# Side-chain changes in a nanobody against a bacterial thioesterase

An arginine on a β-strand marked the binding site on the target, a thioesterase from Pseudomonadota, with a valine and a largely polar loop nearby.

Target sequence: MARIRLALPAQSLFQLTLPIRIQDINYGGHLSNSAILGLAHEARIAFLAQHGWQELNIEGCGIIMADAAIQFRAEAFHGEMLNISVGLMDAFEYGCDMFYRMVRESDAKEIALVKTALVFFDYGSRSKVAMPAAFASLIPG

Starting nanobody: DVQLVESGGGLVQPGGSLRLSCAASESLSGISLIAWYRQGPGEQRELVAVISRKGGSEYADSVKGRFTISRDNAKNMVYLLMSNLRPEDTAVYYCNRLYGIPWGQGTQVTVSS

This is the structural model for those sequences.
Amino acid sequence: MARIRLALPAQSLFQLTLPIRIQDINYGGHLSNSAILGLAHEARIAFLAQHGWQELNIEGCGIIMADAAIQFRAEAFHGEMLNISVGLMDAFEYGCDMFYRMVRESDAKEIALVKTALVFFDYGSRSKVAMPAAFASLIPG
Amino acid sequence: DVQLVESGGGLVQPGGSLRLSCAASESLSGISLIAWYRQGPGEQRELVAVISRKGGSEYADSVKGRFTISRDNAKNMVYLLMSNLRPEDTAVYYCNRLYGIPWGQGTQVTVSS
């Protein structure tokens, strides 16, 4: 079985800093695996908001997450600040991948890499739809 | 919209030292993580070093122990002190927000025997 390896673009489109909250901590005392997706979700919302978008309204359509992959690099703890860089890659007709790099601000240590597959969707017709041109224009290459 | 401009590159012999400078167009204190990258001939751009606002740093394995990144927020400057240079350190060096865009022009470092 192949281990997950994320080969992510060197550049990102958006960054924000988020604190690791006590609710993000697992029983073992460090940032939980599931909380990493929650932090990525906050970053995605903030990225979309920068463009006047919401998950349910990006140029008139919404997005759904089709899959996700996480590469865990180091443990992180309550009260630490994470810089989360967000970018887009691997465009196709109905969507693309969004990636997230999480780096601890105190020591610049890489904490996690995340990739989520996004598909554009019309909730009215309950079908996937073509990615809006304005969104597609942000995707390198 | 802070611009970062690299300088200080040049021709240097193997084993030599060089200090690169990165000047910010506005206050550097608003930028949490700043990095030096490099791109050698025919190679992909690679991360060399990262420094946080408070001075914590990380280095690529290939330069650890030889390169030192430093940051002067009052002067809006970031530096890369390169020691014990090797021919494989030959590259265009870039300064940017960690994973940021756009890229500047870079500064050429050439280590020739």

All structures and binding effects described here were predicted by computation, not observed experimentally. Numbering is sequential along each chain and follows no antibody scheme.

At the start, the binder's CDR3 lay against target Q11, S12, Q15, S85, R101 and V103. CDR1 and CDR2 met the target loop from E105 to K109, with CDR1 also reaching the strands. Every change was made in the binder, and each mutant was compared with its template, the best design up to that point.

## L33->N, E58->M and I101->N

The first mutant modeled carried L33->N, E58->M and I101->N, which appeared to impair binding. In the template, CDR1 residue L33 rested on target N83, V103 and A108, CDR2 residue E58 on target A108 and K109, and CDR3 residue I101 on target Q11. The mutant could not be placed reliably, so lost nonpolar packing was only a possible cause. The template was kept.

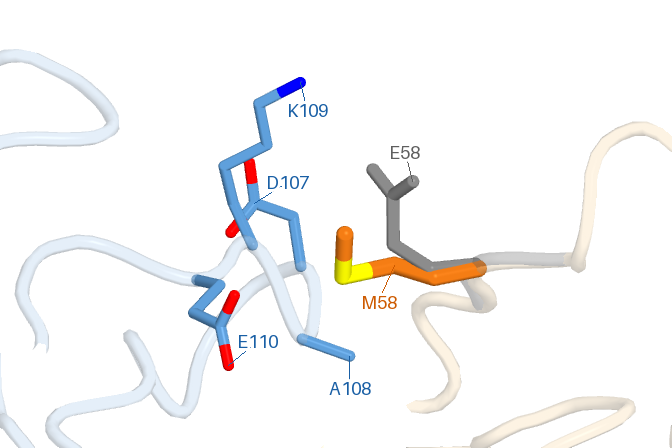
Binder E58->M, overlaid on the template's pose, with the old side chain gray, the new one orange, and target D107, A108, K109 and E110 blue. Only one of the repeated predictions is pictured each time, with dashes for its possible hydrogen bonds; the discussion ignores those that don't recur across predictions.

## S52->A and S57->A

Predicted binding of the CDR2 mutant with S52->A and S57->A paralleled that of the template. Binder S52 had hydrogen-bonded to the backbone of target E105 and S106, whereas A52 leaned on target D107. Binder position 57 only grazed that aspartate in either form. The new packing may have offset the lost hydrogen bonds, and neither change was adopted.

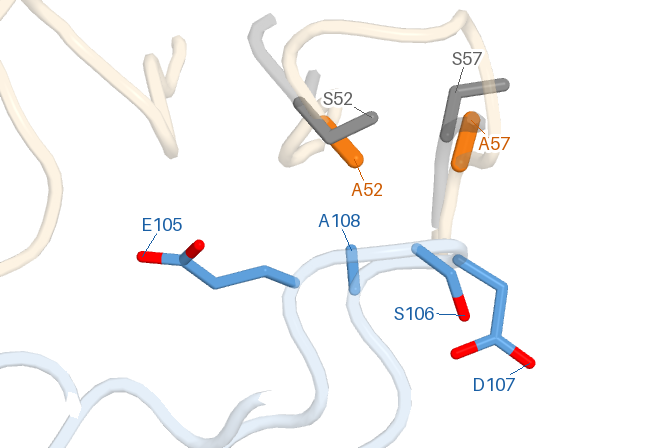
Binder S52->A and S57->A beside target E105, S106, D107 and A108.

## S32->R, V50->F and G56->K

With S32->R in CDR1 and V50->F and G56->K in CDR2, the modeled association seemed to deteriorate. Binder S32 had hydrogen-bonded to target E105, binder V50 had rested on target A108, and binder G56 had skimmed the same loop. Larger side chains may have crowded this region, but no dependable pose emerged and no single change could be blamed. The template stood.

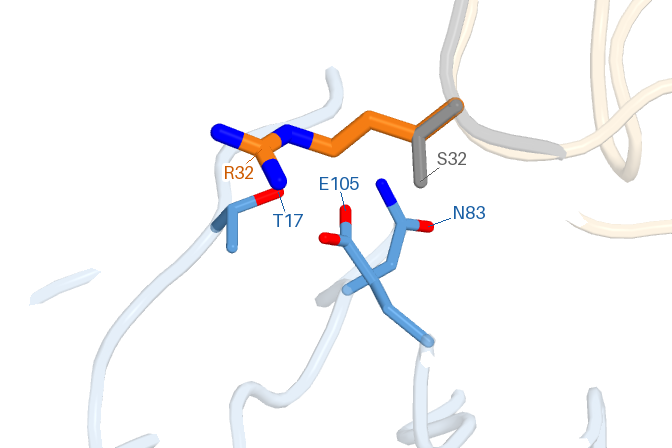
Binder S32->R, overlaid on the template's pose, near target T17, N83 and E105.

## L33->P, L98->A and Y99->L

Once the binder acquired L33->P, L98->A and Y99->L, the complex was predicted to be less stable. In the template's CDR3, L98 covered target V103 and hydrogen-bonded through its backbone to target Q15. Binder Y99 paired backbone to backbone with target S12, lay against target S85 and R101, and hydrogen-bonded to the arginine. The mutant's placement was uncertain and it was set aside. Smaller side chains plausibly covered the strands less well, and proline may have strained CDR1.

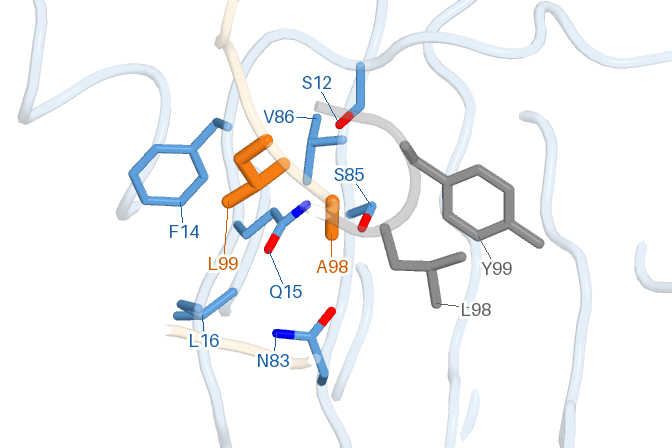
Binder Y99->L and L98->A, overlaid on the template's pose, with target residues including S12, Q15, N83 and S85.

## S32->R, R97->Y and Y99->F

The mutant bearing S32->R, R97->Y and Y99->F underperformed the template in predicted binding and was dropped. Binder S32 and Y99, which had hydrogen-bonded to target E105 and R101 respectively, both lost their hydroxyls. CDR3 residue R97 had made no lasting target contact, though it might have supported the loop's shape. Without a credible pose, these possibilities could not be separated.

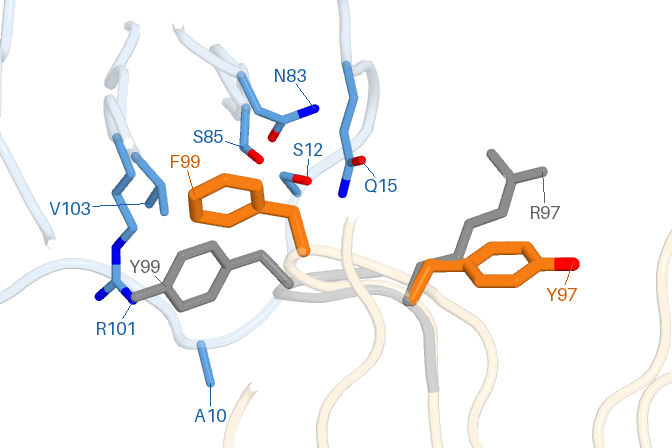
Binder Y99->F and R97->Y, overlaid on the template's pose, with target residues including S12, S85, R101 and V103.

## L33->G and S57->L

Modeled together, L33->G and S57->L appeared to weaken binding. Glycine removed the side chain that had spanned target N83, V103 and A108, whereas binder S57 had merely brushed target D107. The missing leucine at position 33 was therefore the likelier cause, although the mutant's position on the target was unresolved. Neither change was kept.

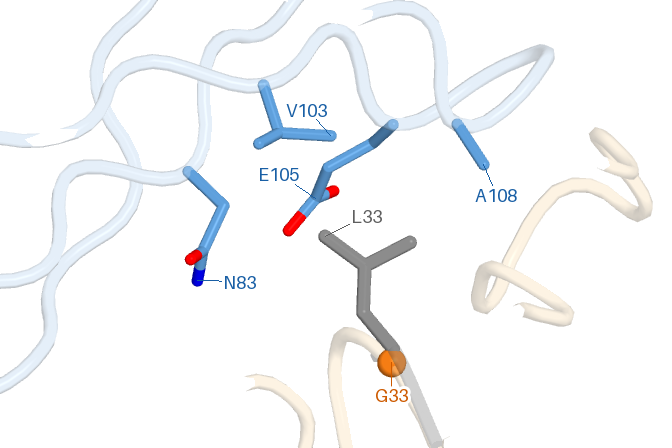
Binder L33->G, overlaid on the template's pose, facing target N83, V103, E105 and A108.

## G100->L

With G100->L alone, the computed association seemed to worsen. This CDR3 glycine had made only glancing contact with target Q15, and the mutant settled into no convincing pose. Leucine may have been too bulky or too nonpolar for a place beside the glutamine's amide. The template was unchanged.

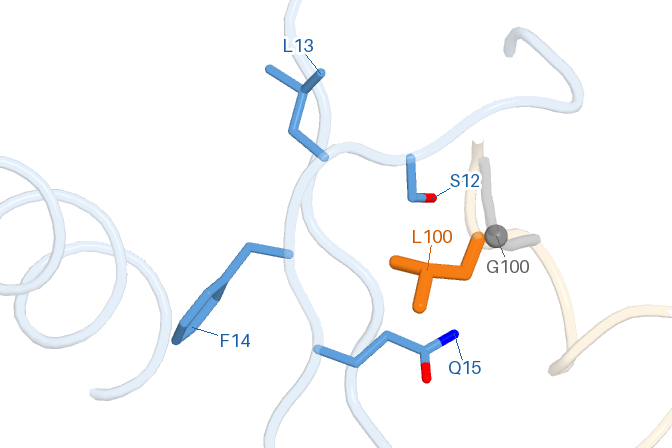
Binder G100->L beside target S12, L13, F14 and Q15.

## L33->K and I101->S

Given L33->K and I101->S, the binder was expected to form a less stable complex. Lysine would have put a charge where leucine had met target V103 and A108, and serine offered target Q11 less surface than isoleucine. Either could have mattered, but the new contacts could not be established, and the mutant was discarded.

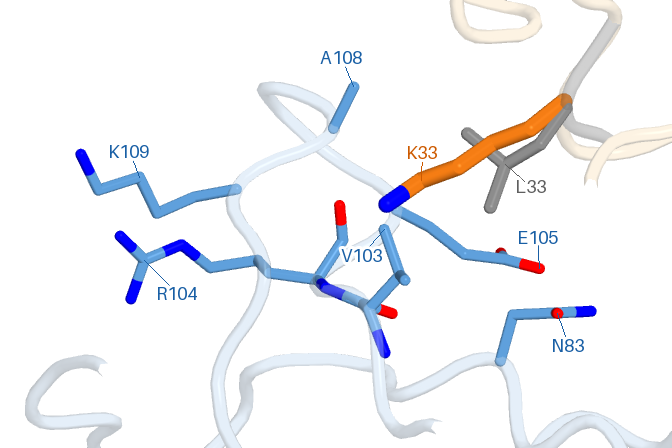
Binder L33->K, overlaid on the template's pose, with target residues including N83, V103, E105 and A108.

## S32->A, E58->Q and G100->S

The combination of S32->A, E58->Q and G100->S appeared to enhance binding in the model. Binder A32 still touched target E105 but lost the serine's hydrogen bond. Binder Q58 kept the packing against target A108 and K109 and added a hydrogen bond to the backbone of target D107, which an amide can donate and a carboxylate cannot. Binder S100 hydrogen-bonded to target Q15.

The new bonds plausibly explained the gain, though no change was tested alone. This mutant became the template.

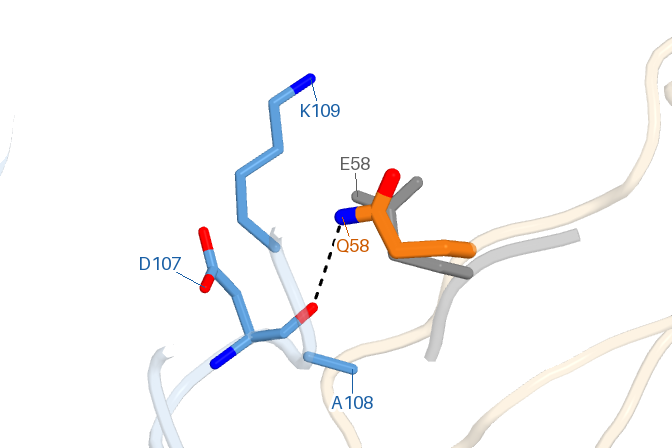
Binder E58->Q beside target D107, A108 and K109.

## S52->A, Q58->E and I101->T

Predicted binding of the mutant with S52->A, Q58->E and I101->T matched that of the new template, which was retained. Binder A52 again traded hydrogen bonds for packing against target D107. Binder E58 gave up the bond to that residue's backbone but formed a salt bridge with target K109, while binder T101 maintained contact with target Q11. These exchanges may have roughly canceled.

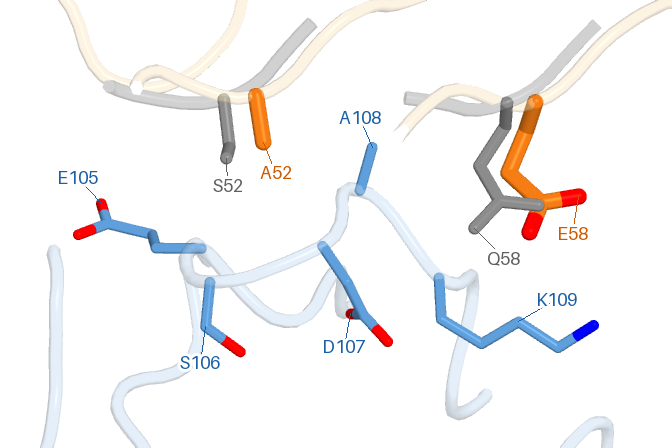
Binder Q58->E and S52->A along the target loop from E105 to K109.

## L98->V

With L98->V, the modeled association seemed to deteriorate sharply. The leucine had reached target V103 while its backbone bonded to target Q15, and the mutant yielded no trustworthy pose. Valine is also nonpolar, but it is shorter and branches closer to the backbone, so reach and shape probably mattered here. The template kept its leucine.

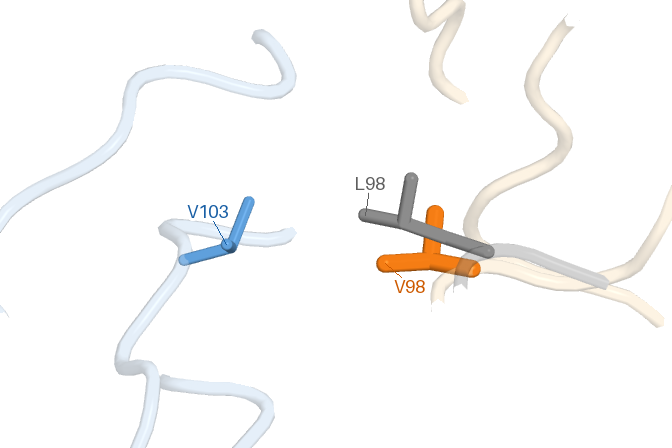
Binder L98->V opposite target V103.

## G56->K

When the binder acquired G56->K, the complex was predicted to be more stable. Glycine had scarcely touched target S106, D107 and A108, whereas lysine lay against D107. Binder S52 also came to rest on that aspartate, losing its hydrogen bond to the backbone of target E105.

Added packing and a positive charge near an acidic loop may both have helped, although no salt bridge was seen. K56 entered the template, and its benefit suggested that S32->R or V50->F had caused the earlier setback in its company.

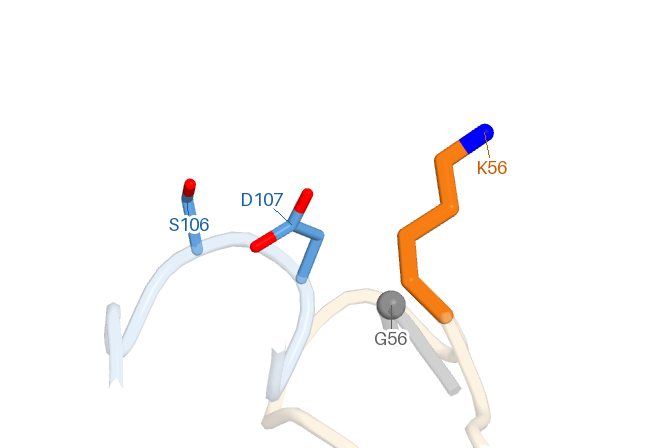
Binder G56->K beside target S106 and D107.

## V50->I and Y99->F

Modeled as a pair, V50->I and Y99->F appeared to impair binding severely. Binder I50 still rested on target A108. Binder F99 preserved the backbone bonds to target S12 and the packing against target S85 and R101, and also touched target V103, but it lost the hydrogen bond to R101. The missing hydroxyl was the most evident explanation, though a cost from the larger isoleucine could not be excluded. Both changes were rejected.

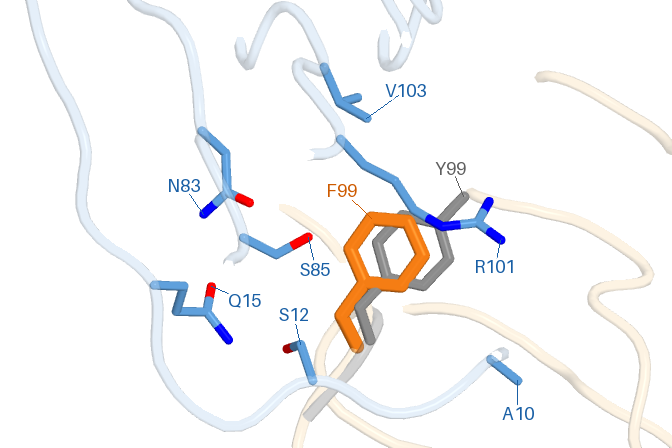
Binder Y99->F among target residues including S12, S85, R101 and V103.

## G30->S and S52->A

The mutant with G30->S and S52->A outperformed the template in predicted binding and replaced it. CDR1 position 30 made no persistent target contact before or after. Binder A52 stayed against target D107 and lost the serine's remaining hydrogen bond, to the backbone of target S106. The contacts did not explain the gain, and neither change could be credited separately.

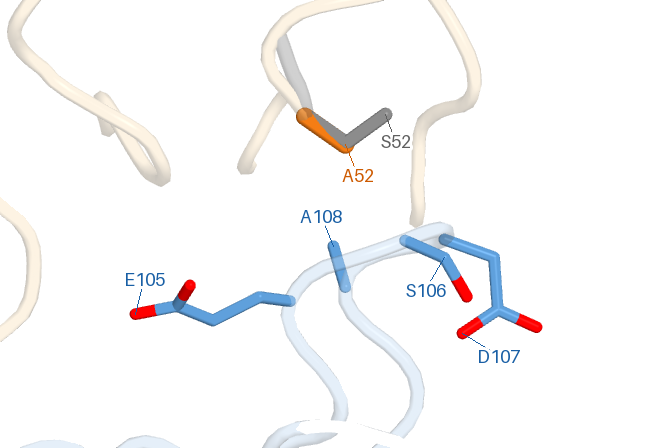
Binder S52->A beside target E105, S106, D107 and A108.

## L33->G and Q58->N

With L33->G and Q58->N, the computed association seemed far weaker, and the template was kept. Binder L33 had by then been touching target E105 as well as N83, V103 and A108, a surface glycine could hardly cover. Asparagine at binder position 58 may also have been too short to reach the backbone of target D107. No reliable pose was available to check either idea.

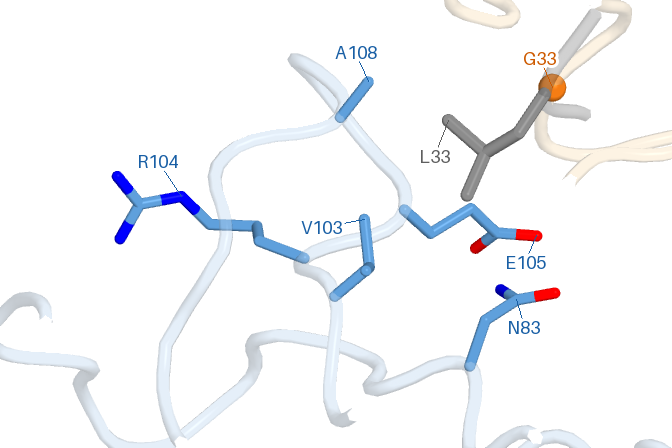
Binder L33->G facing target N83, V103, R104, E105 and A108.

## S57->A

After the binder took on S57->A, the complex was expected to be about as stable as before. Serine had lightly brushed target D107, and alanine made no consistent contact, suggesting that this CDR2 hydroxyl contributed little. The change was not carried forward.

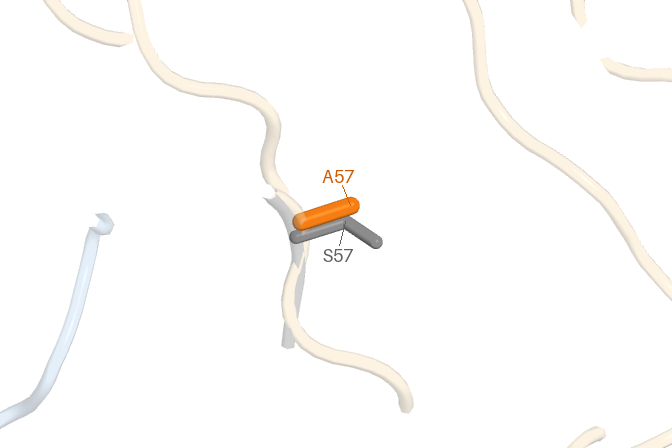
Binder S57->A, with no target residue close enough to be drawn.

## L98->F, Y99->R and S100->P

The CDR3 changes L98->F, Y99->R and S100->P appeared to weaken modeled binding greatly. The original residues had engaged target S12, Q15, S85, R101 and V103, and the mutant could not be positioned with confidence. Arginine may have been repelled by target R101, phenylalanine may have fitted poorly over target V103, and proline had no hydroxyl to offer target Q15. The template remained in place.

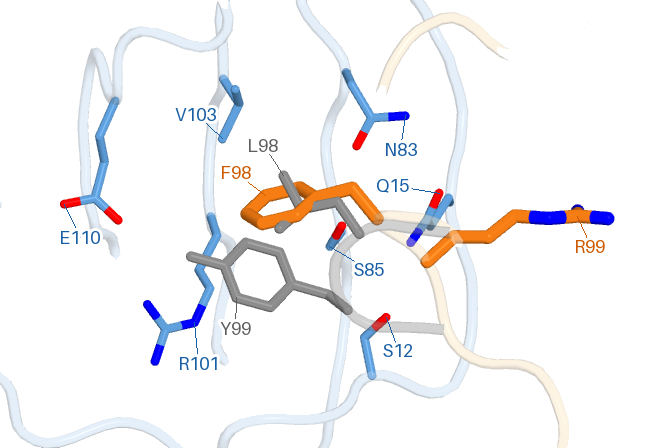
Binder Y99->R and L98->F, overlaid on the template's pose, with target residues including S12, Q15, R101 and V103.

## The final design

The best design carried G30->S, S32->A, S52->A, G56->K, E58->Q and G100->S. It was predicted to bind far better than the starting nanobody, and its interface was modeled with moderate confidence.

Final sequence: DVQLVESGGGLVQPGGSLRLSCAASESLSSIALIAWYRQGPGEQRELVAVIARKGKSQYADSVKGRFTISRDNAKNMVYLLMSNLRPEDTAVYYCNRLYSIPWGQGTQVTVSS

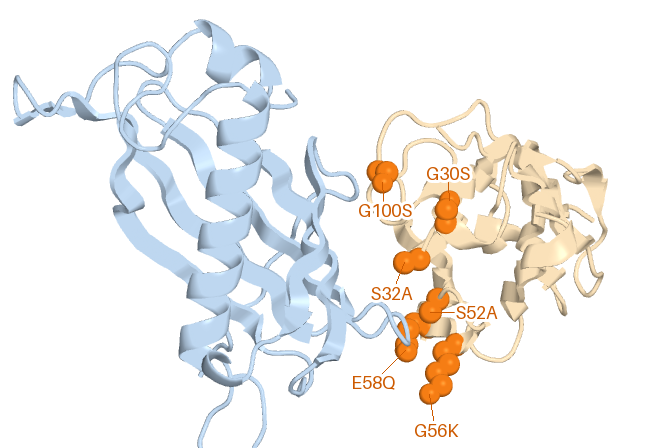
The whole final complex, with the target pale blue, the binder pale orange and the side chains that differ from the start as orange spheres.

## What the predictions favored

Over the target's strands, the predictions favored leucines at binder positions 33 and 98, both meeting target V103, and a tyrosine at 99 that could lie against target R101 and hydrogen-bond to it. CDR3 backbone bonds to target S12 and Q15 accompanied this core. A small polar serine at binder position 100 suited target Q15, while binder I101 and framework W103 rested on target Q11.

Along the target loop, the favored binder had alanines at 32 and 52, valine at 50 against target A108, lysine at 56 against target D107, and glutamine at 58 bonding to the loop's backbone. Alanine at binder position 57 was tolerated, as were glutamate at 58 and threonine at 101 within one combination.

The predictions disfavored valine at binder position 98 and leucine at 100, each tested alone. They also went against every mutant that replaced binder L33 or Y99, enlarged V50 or put arginine at 32, although those changes were only seen alongside others.